The target was the ribonuclease VapC from Actinomycetes.

Target sequence: MLADKSAFEWVLRDDHAAADFAEITSAPGSLVASCHLTALEIGYSARSHQDYLAKITGQKSLVWLPLTEEVMDRALTVQGILAERGGHRLPIPDLIIAATAEVHGATVLHVDSDYQTIAEITGQPQHRLRTS

Starting binder sequence: GEESEEEKEKRKDVERIIKMLEKVIKLNGEVIEKLIKEAKEEKSGKKKEELETEIILIHNMVVGFIIYFGSLIKRILN

Backbone model:
């Protein structure tokens, strides 16, 4: 699974999300990965240097899926399909994270409807954490 | 000393994170124990290496979660 920043944030906010996170990340074959863009967004949100170091160290302990030229090309293609439907304004990080997961065969772990919208185009697997 | 609704919500948030981490550690520990047993019984050197790698990756993932969510606990308590 490739985790988006929203997956990590919702664990703090919601009992159902925290429980689902524990279950889904513990299932055989569901190893959680990160990528540079998820890590950059987490680092952007850090409140201090010490908070930044801890959060980034935590991310570096995960497997990372590479952001390749193929990933970036796929993100652009999906944006173009969204444009045909009048919806090309999805956040750039969401397009790239979804493309990273698609190219590398990972399921996106999230609490962000943008990934459901993207999956309607690509057919890629995605798991929205359970919320209240 | 006063106990505000804010302080009560902070304790609830810390407890949620701790409970989630306890479950992650327990469940992934069970997965790792199964993989260790499988690796000891596996006769193919290549498949044995794959199992051992999976154990290390799961261990590292759990450590990463502890570090990341531990930083959130520290922030809440400060």
């Amino acid at each position: 699974m490739l985790a988006d920043k929203s997956a990590f944030e919702w664990v703090l906010r919601d009992d159902h999300a925290a429980a689902d996170f524990a279950e889904i990340t513990s299932a055989p074959g569901s190893l959680v990965a990160s990528c540079h863009l998820t890590a950059l967004e987490i680092g952007y949100s850090a409140r201090s240097h010490q908070d930044y170091l801890a959060k980034i160290t935590g991310q570096k302990s995960l497997v990372w899926l590479p952001l390749t030229e193929e990933v970036m090309d796929r993100a652009l293609t999906v944006q173009g399909i969204l444009a045909e439907r009048g919806g090309h304004r999805l956040p750039i990080p969401d397009l790239i994270i979804a493309a990273t997961a698609e190219v590398h065969g990972a399921t996106v772990l999230h609490v962000d409807s943008d990934y459901q919208t993207i999956a309607e185009i690509t057919g890629q697997p995605q798991h929205r954490l359970r919320t209240s | 000393g006063e106990e505000s609704e804010e302080e009560k919500e902070k304790r609830k948030d810390v407890e949620r994170i701790i409970k989630m981490l306890e479950k992650v550690i327990k469940l992934n520990g069970e997965v790792i124990e199964k993989l260790i047993k499988e690796a000891k019984e596996e006769k193919s050197g290549k498949k044995k290496e794959e199992l051992e790698t999976e154990i290390i990756l799961i261990h590292n993932m759990v450590v990463g979660f502890i570090i990341y969510f531990g930083s959130l606990i520290k922030r809440i308590l400060n």

None of these binders was made or assayed, so all structures and effects on binding are computed predictions.

The first design, with the binder edits R16K and K23E, was predicted to underperform the starting design by a wide margin. On the binder's first helix, R16 had formed a salt bridge with target D15, hydrogen-bonded to the backbone of target L12 and rested against target D14 and A18. Binder K23 had touched target A22 and paired with target E23. The variant could not be placed reliably on the target. Lysine offers fewer hydrogen bonds than arginine, and glutamate at position 23 would face a like charge, so either edit could have contributed.

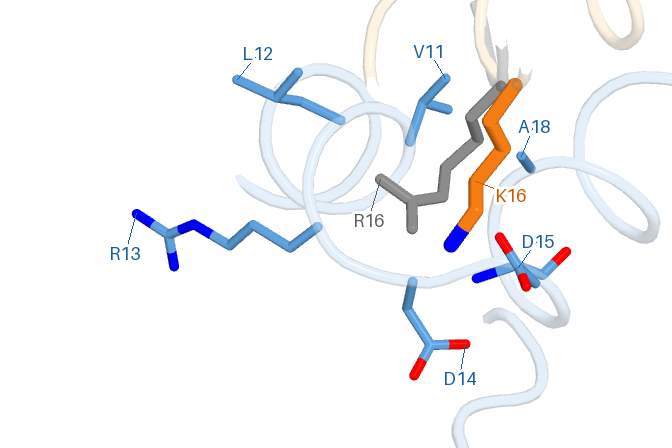
R16K, laid onto the earlier design's pose near target L12, D14, D15 and A18, with the old side chain in gray, the new one in orange and target residues in blue. Each close-up shows one of several predicted models, with close polar atoms joined by dashes; the discussion ignores those that don't recur across predictions.

Under R16A and N28Q, predicted affinity fell sharply, and no dependable binding arrangement emerged. Alanine could supply neither the salt bridge nor the side-chain hydrogen bond of binder R16. Farther along the first helix, N28 had hydrogen-bonded to target S26, and the longer glutamine may have carried its amide out of position. The two effects could not be separated.

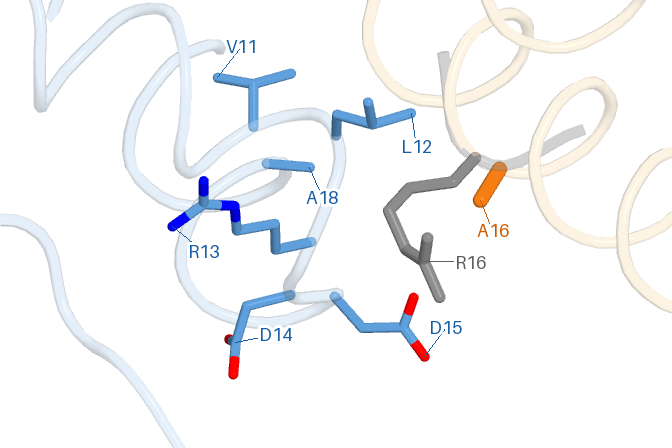
R16A, superimposed on the earlier design's pose beside target L12, D14, D15 and A18.

The next design combined M20S with I76K, which were predicted to hurt binding severely. Binder M20, on the first helix, had lain against the nonpolar target residues V11, A18 and F21, whereas I76, on the second helix, had only grazed target L12. The new complex was too uncertain for its contacts to be read. A small, polar serine would probably leave that hydrophobic patch uncovered, although a cost from the added lysine could not be excluded.

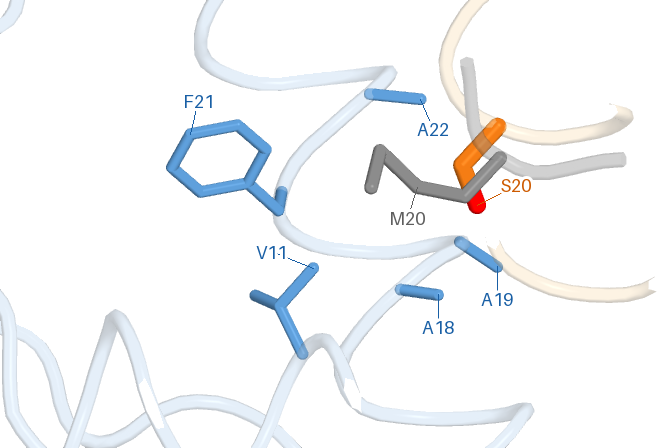
M20S with target V11, A18, F21 and A22.

The pair G64A and I67H, both on the second helix, ranked far below the starting design in predicted binding. Binder G64 had lightly touched target G58 and S61, and binder I67 had fitted against target A54, T57 and G58. These mostly small target residues allow a helix to approach closely, so an extra methyl group or a polar ring may have spoiled the fit. No trustworthy pose was available to check this.

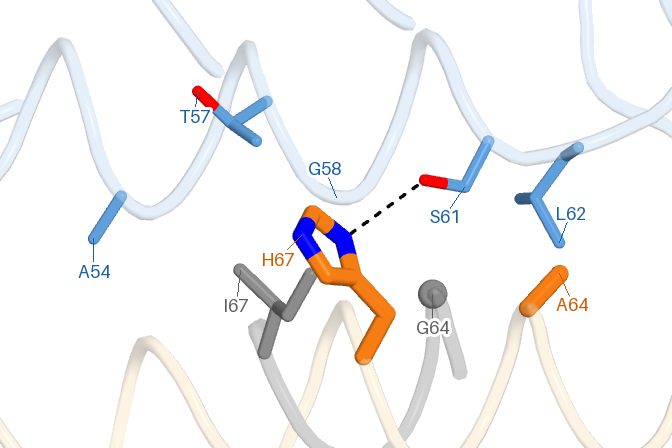
I67H and G64A with target A54, T57, G58, S61 and L62.

With R16W and Y68I, computed affinity dropped steeply, and the binder's placement was again unresolved. On the second helix, Y68 had reached target F8, I42 and K55, a span that the shorter isoleucine was unlikely to cover. Tryptophan at binder position 16 offered bulk but no charge to pair with target D15. Either loss may have mattered, and the starting design remained the best design so far.

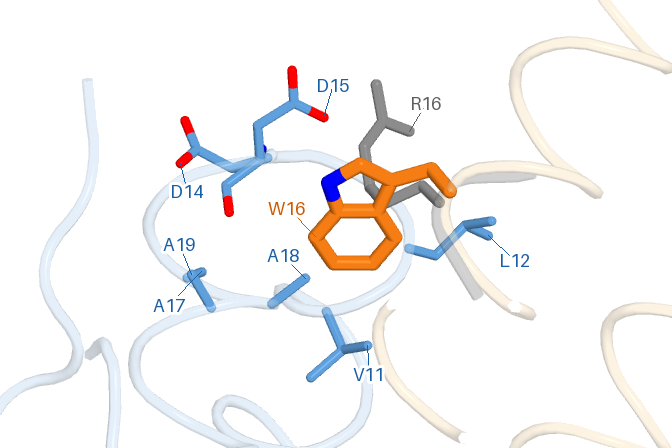
R16W, overlaid on the earlier design's pose near target L12, D14, D15 and A18.

The following design carried L72E and R75N, near the end of the second helix. Together they were predicted to help binding greatly. Binder R75 had sat close to two other positive residues, target R47 and K55. The neutral N75 kept the contact with target R47 and added a hydrogen bond to target D51. Binder L72 had scarcely reached target K55, whereas E72 formed a salt bridge with it and also touched target L12.

Elsewhere, binder S71 gained a hydrogen bond to target D51, binder F69 met target L12 and binder R16 met target R13, while binder D13 lost its contact with target L12. Replacing repulsion with attraction at a basic patch was the likely explanation, though the share due to each edit was unknown. Both were carried forward in the new best design so far.

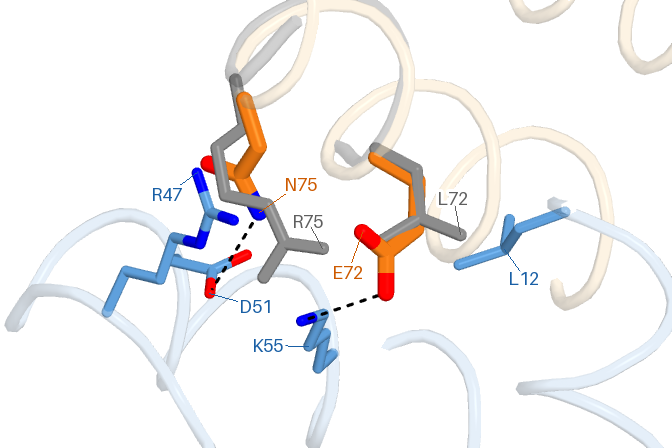
R75N and L72E with target L12, R47, D51 and K55.

The single edit M20I was predicted to underperform the best design so far. Isoleucine touched the same target residues as methionine: V11, A18 and F21. Binder R16 lost its contact with target D14, and binder V31 gained one with target P28. These small shifts did not clearly explain the decline. The flexible methionine may have fitted the patch better than a side chain branched close to the backbone, and it was retained.

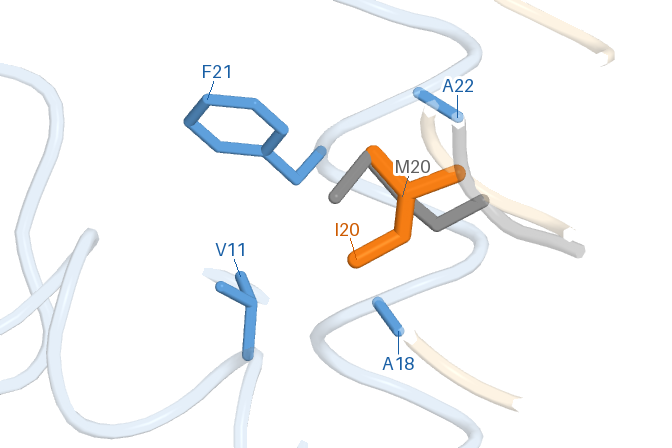
M20I beside target V11, A18, F21 and A22.

Under L57M, predicted affinity held about steady. At this position on the second helix, both leucine and methionine lay against target L31 and V63. One medium-sized hydrophobic side chain apparently served as well as the other, and the edit was not adopted.

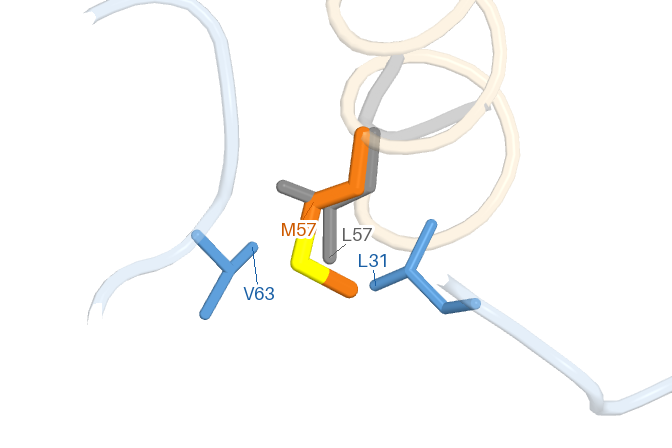
L57M with target L31 and V63.

Another design paired L57Q with F69Y, which left modelled binding essentially unchanged. Binder Q57 still touched target L31 and V63 despite its polar tip. Farther along the second helix, Y69 preserved the phenylalanine's contacts with target F8, V11, L12 and F21 and added a hydrogen bond to the backbone of target F8. Binder R16 exchanged some packing on target R13 for packing on target L12. The new bond may only have repaid the cost of removing a hydroxyl from water, or the edits may have offset each other. Neither was kept.

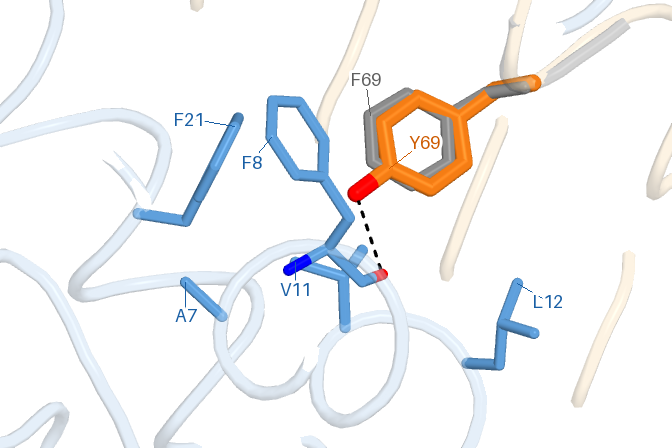
F69Y among target F8, V11, L12 and F21.

V31R, on the first helix, outperformed the best design so far in predicted binding. Valine had only brushed target S26. Arginine lay against that residue and hydrogen-bonded to the backbone of target A27 and S30, in the adjoining loop. Loops often leave backbone carbonyls free, and a long side chain with several hydrogen-bond donors was probably well suited to reach them. V31R joined L72E and R75N in the best design so far.

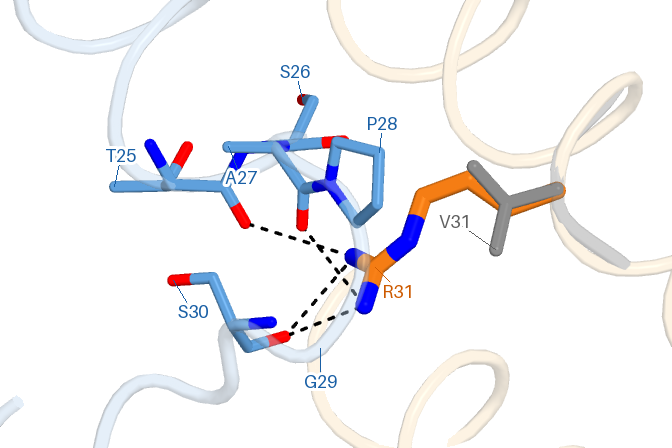
V31R with target residues T25 through S30.

With G70T, computed affinity stayed about level. Neither glycine nor threonine at this second-helix position made a lasting contact with the target, which was consistent with the lack of effect. The edit was not carried forward.

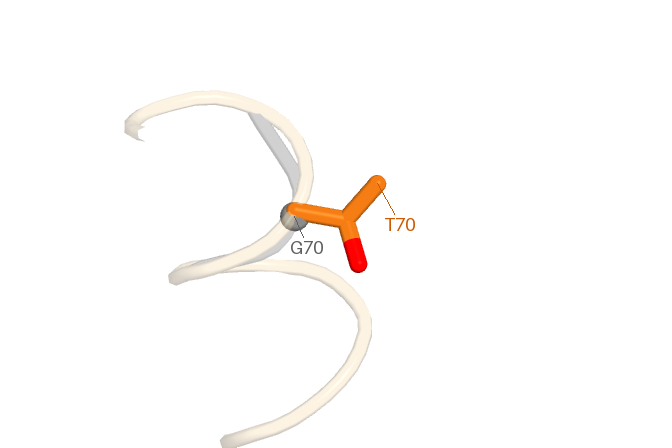
G70T, with no target residue near enough to be drawn.

The next edit, L57Y, made little difference to predicted binding and was set aside. The ring met target L31 and V63, as leucine, methionine and glutamine had. Binder position 57 therefore appeared to tolerate a range of sizes and polarities without rewarding extra bulk.

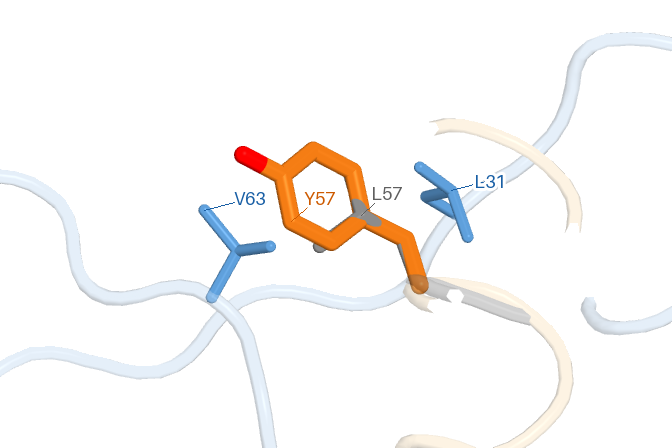
L57Y beside target L31 and V63.

The design with E54Y, on the second helix, roughly matched the best design so far in modelled binding. Glutamate had made only marginal contact with target G29. Tyrosine rested on target G29 and L31 and hydrogen-bonded to the backbone of target G29 and S30. The contacts did not explain why this fuller engagement of the loop brought no gain, and binder E54 was retained.

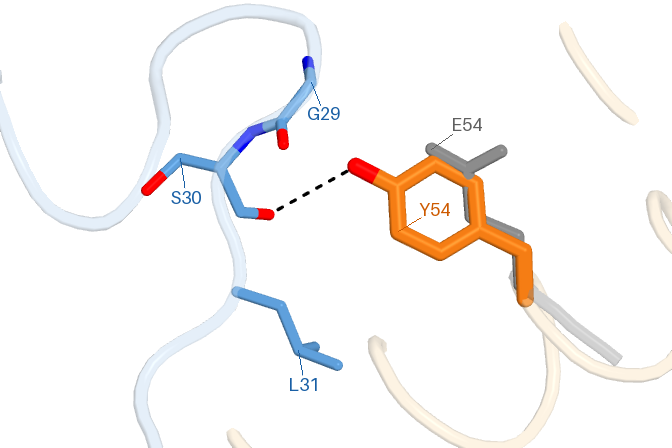
E54Y with target G29, S30 and L31.

Under R16E and K23Q, predicted affinity went down. Binder E16 still touched target D15, but now set a negative charge beside it, and the arginine's salt bridge, backbone hydrogen bond and other contacts were gone. Binder Q23 stayed against target A22 without the salt bridge to target E23, and binder M20 lost touch with target V11. Although neither edit was isolated, the result suggested that this acidic stretch of the target preferred positive partners.

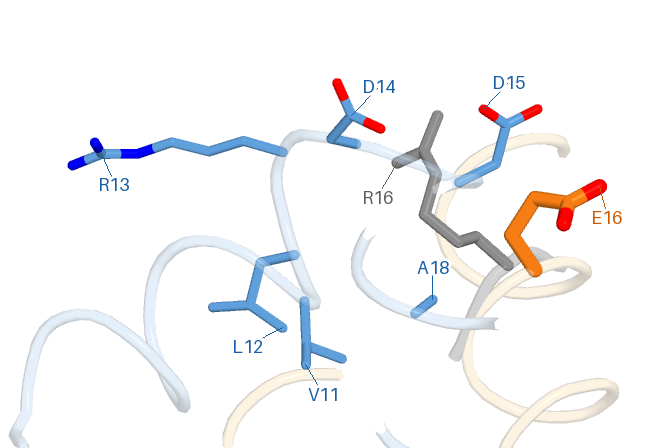
R16E with target L12, R13, D14, D15 and A18.

A further design introduced V24Y on the first helix. It was predicted to hurt binding badly. Tyrosine kept the valine's contact with target A22 and added both packing and a hydrogen bond with target T25. However, binder M20 lost target F21, binder F65 lost target T25, and binder I67 lost target G58. With losses on both helices, the large ring seemed to have wedged the binder away from the surface, at a cost greater than its local gains.

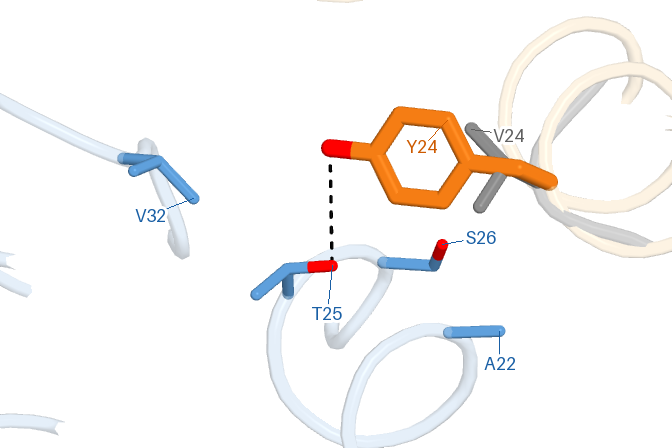
V24Y with target A22, T25, S26 and V32.

The combination of N28H and R31V fell far short of the best design so far in predicted binding. Binder H28 touched target T25 and S26, but traded the asparagine's hydrogen bond with target S26 for one with the backbone of target T25. Returning binder position 31 to valine removed the bonds to target A27 and S30, while binder K23 gained packing against target E23. The reversal of the helpful V31R edit probably explained part of the drop. Its size suggested a cost from histidine too, although N28H was not examined alone.

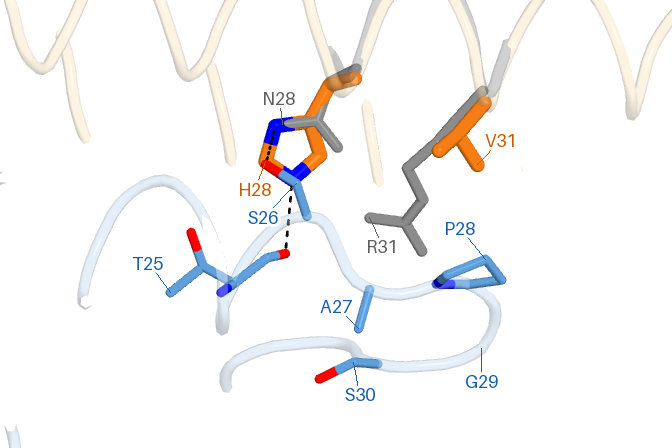
R31V and N28H with target residues T25 through S30.

Under I58V, modelled affinity hardly moved. Both side chains at this second-helix position only skimmed target L31, so the missing methyl group presumably had little to contribute. Binder R31 picked up packing against target A27 with no evident benefit, and the edit was not kept.

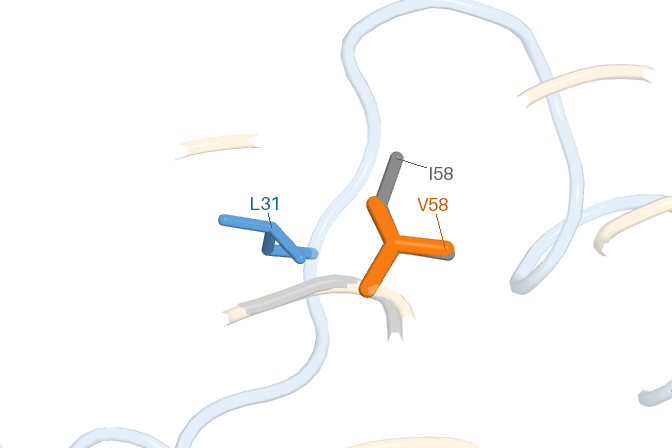
I58V beside target L31.

R16L was then combined with F69I, and the pair was predicted to weaken binding greatly. Binder L16 remained against target R13, D14 and D15 but made neither the salt bridge nor the backbone hydrogen bond. Binder F69 had sat among target F8, V11, L12 and F21, whereas I69 held no stable contact. Binder F65 also lost target T25 and L62, and binder E72 came near the like charge of target D51. The design appeared to have lost a polar anchor and a hydrophobic one at once, and the damage could not be divided between them.

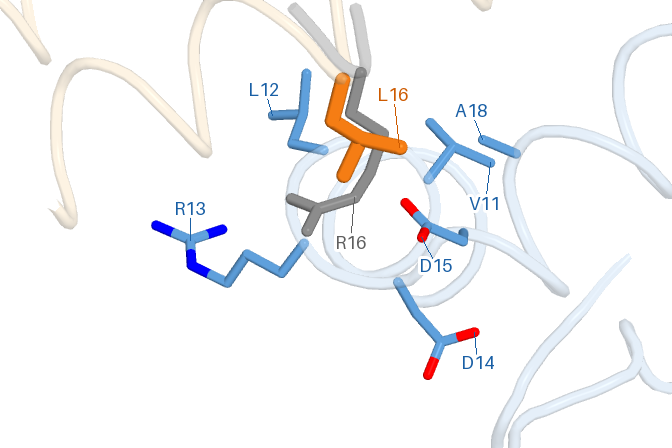
R16L with target L12, R13, D14, D15 and A18.

The best design overall carried L72E, R75N and V31R. It ranked far above the starting design in predicted binding, and its interface was modelled with confidence.

Final binder sequence: GEESEEEKEKRKDVERIIKMLEKVIKLNGERIEKLIKEAKEEKSGKKKEELETEIILIHNMVVGFIIYFGSEIKNILN

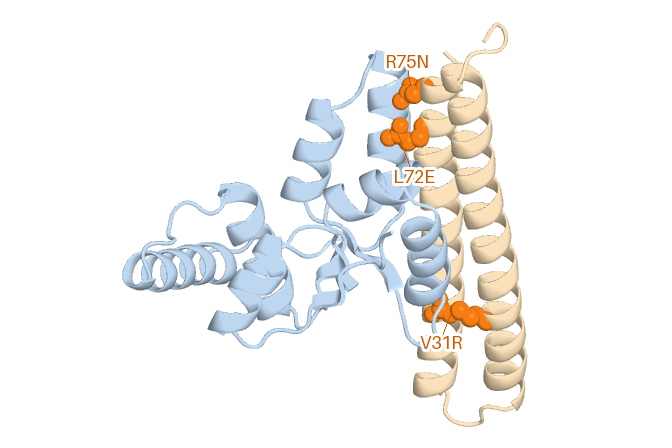
The whole final complex, with the target in pale blue, the binder in pale orange and the side chains changed by V31R, L72E and R75N as orange spheres.

The predictions favored a binder with a closely fitted hydrophobic center. Binder M20, F65, Y68 and F69 covered the surface around target F8, V11 and F21, flanked by binder M61 at target L31, V32 and L62 and binder I67 at target A54, T57 and G58. Methionine was preferred to isoleucine at binder position 20, and compact valine to tyrosine at 24. Aromatic rings at 68 and 69, glycine at 64 and isoleucine at 67 also appeared favorable, though that evidence came from paired edits.

Around this center, the favored binder side chains complemented the local charges and hydrogen-bonding groups: R16 and K23 opposite target D15 and E23, N28 at target S26, R31 at the target's loop backbone, and an acidic E72 with a neutral N75 near target K55, R47 and D51. Binder positions 54, 57, 58 and 70 accepted the edits tried without benefit. The predictions argued against placing like charges together, giving up the arginine at 16, shrinking the central hydrophobic side chains or adding bulk where the surfaces already met, and an extra hydrogen bond did not by itself ensure better predicted binding.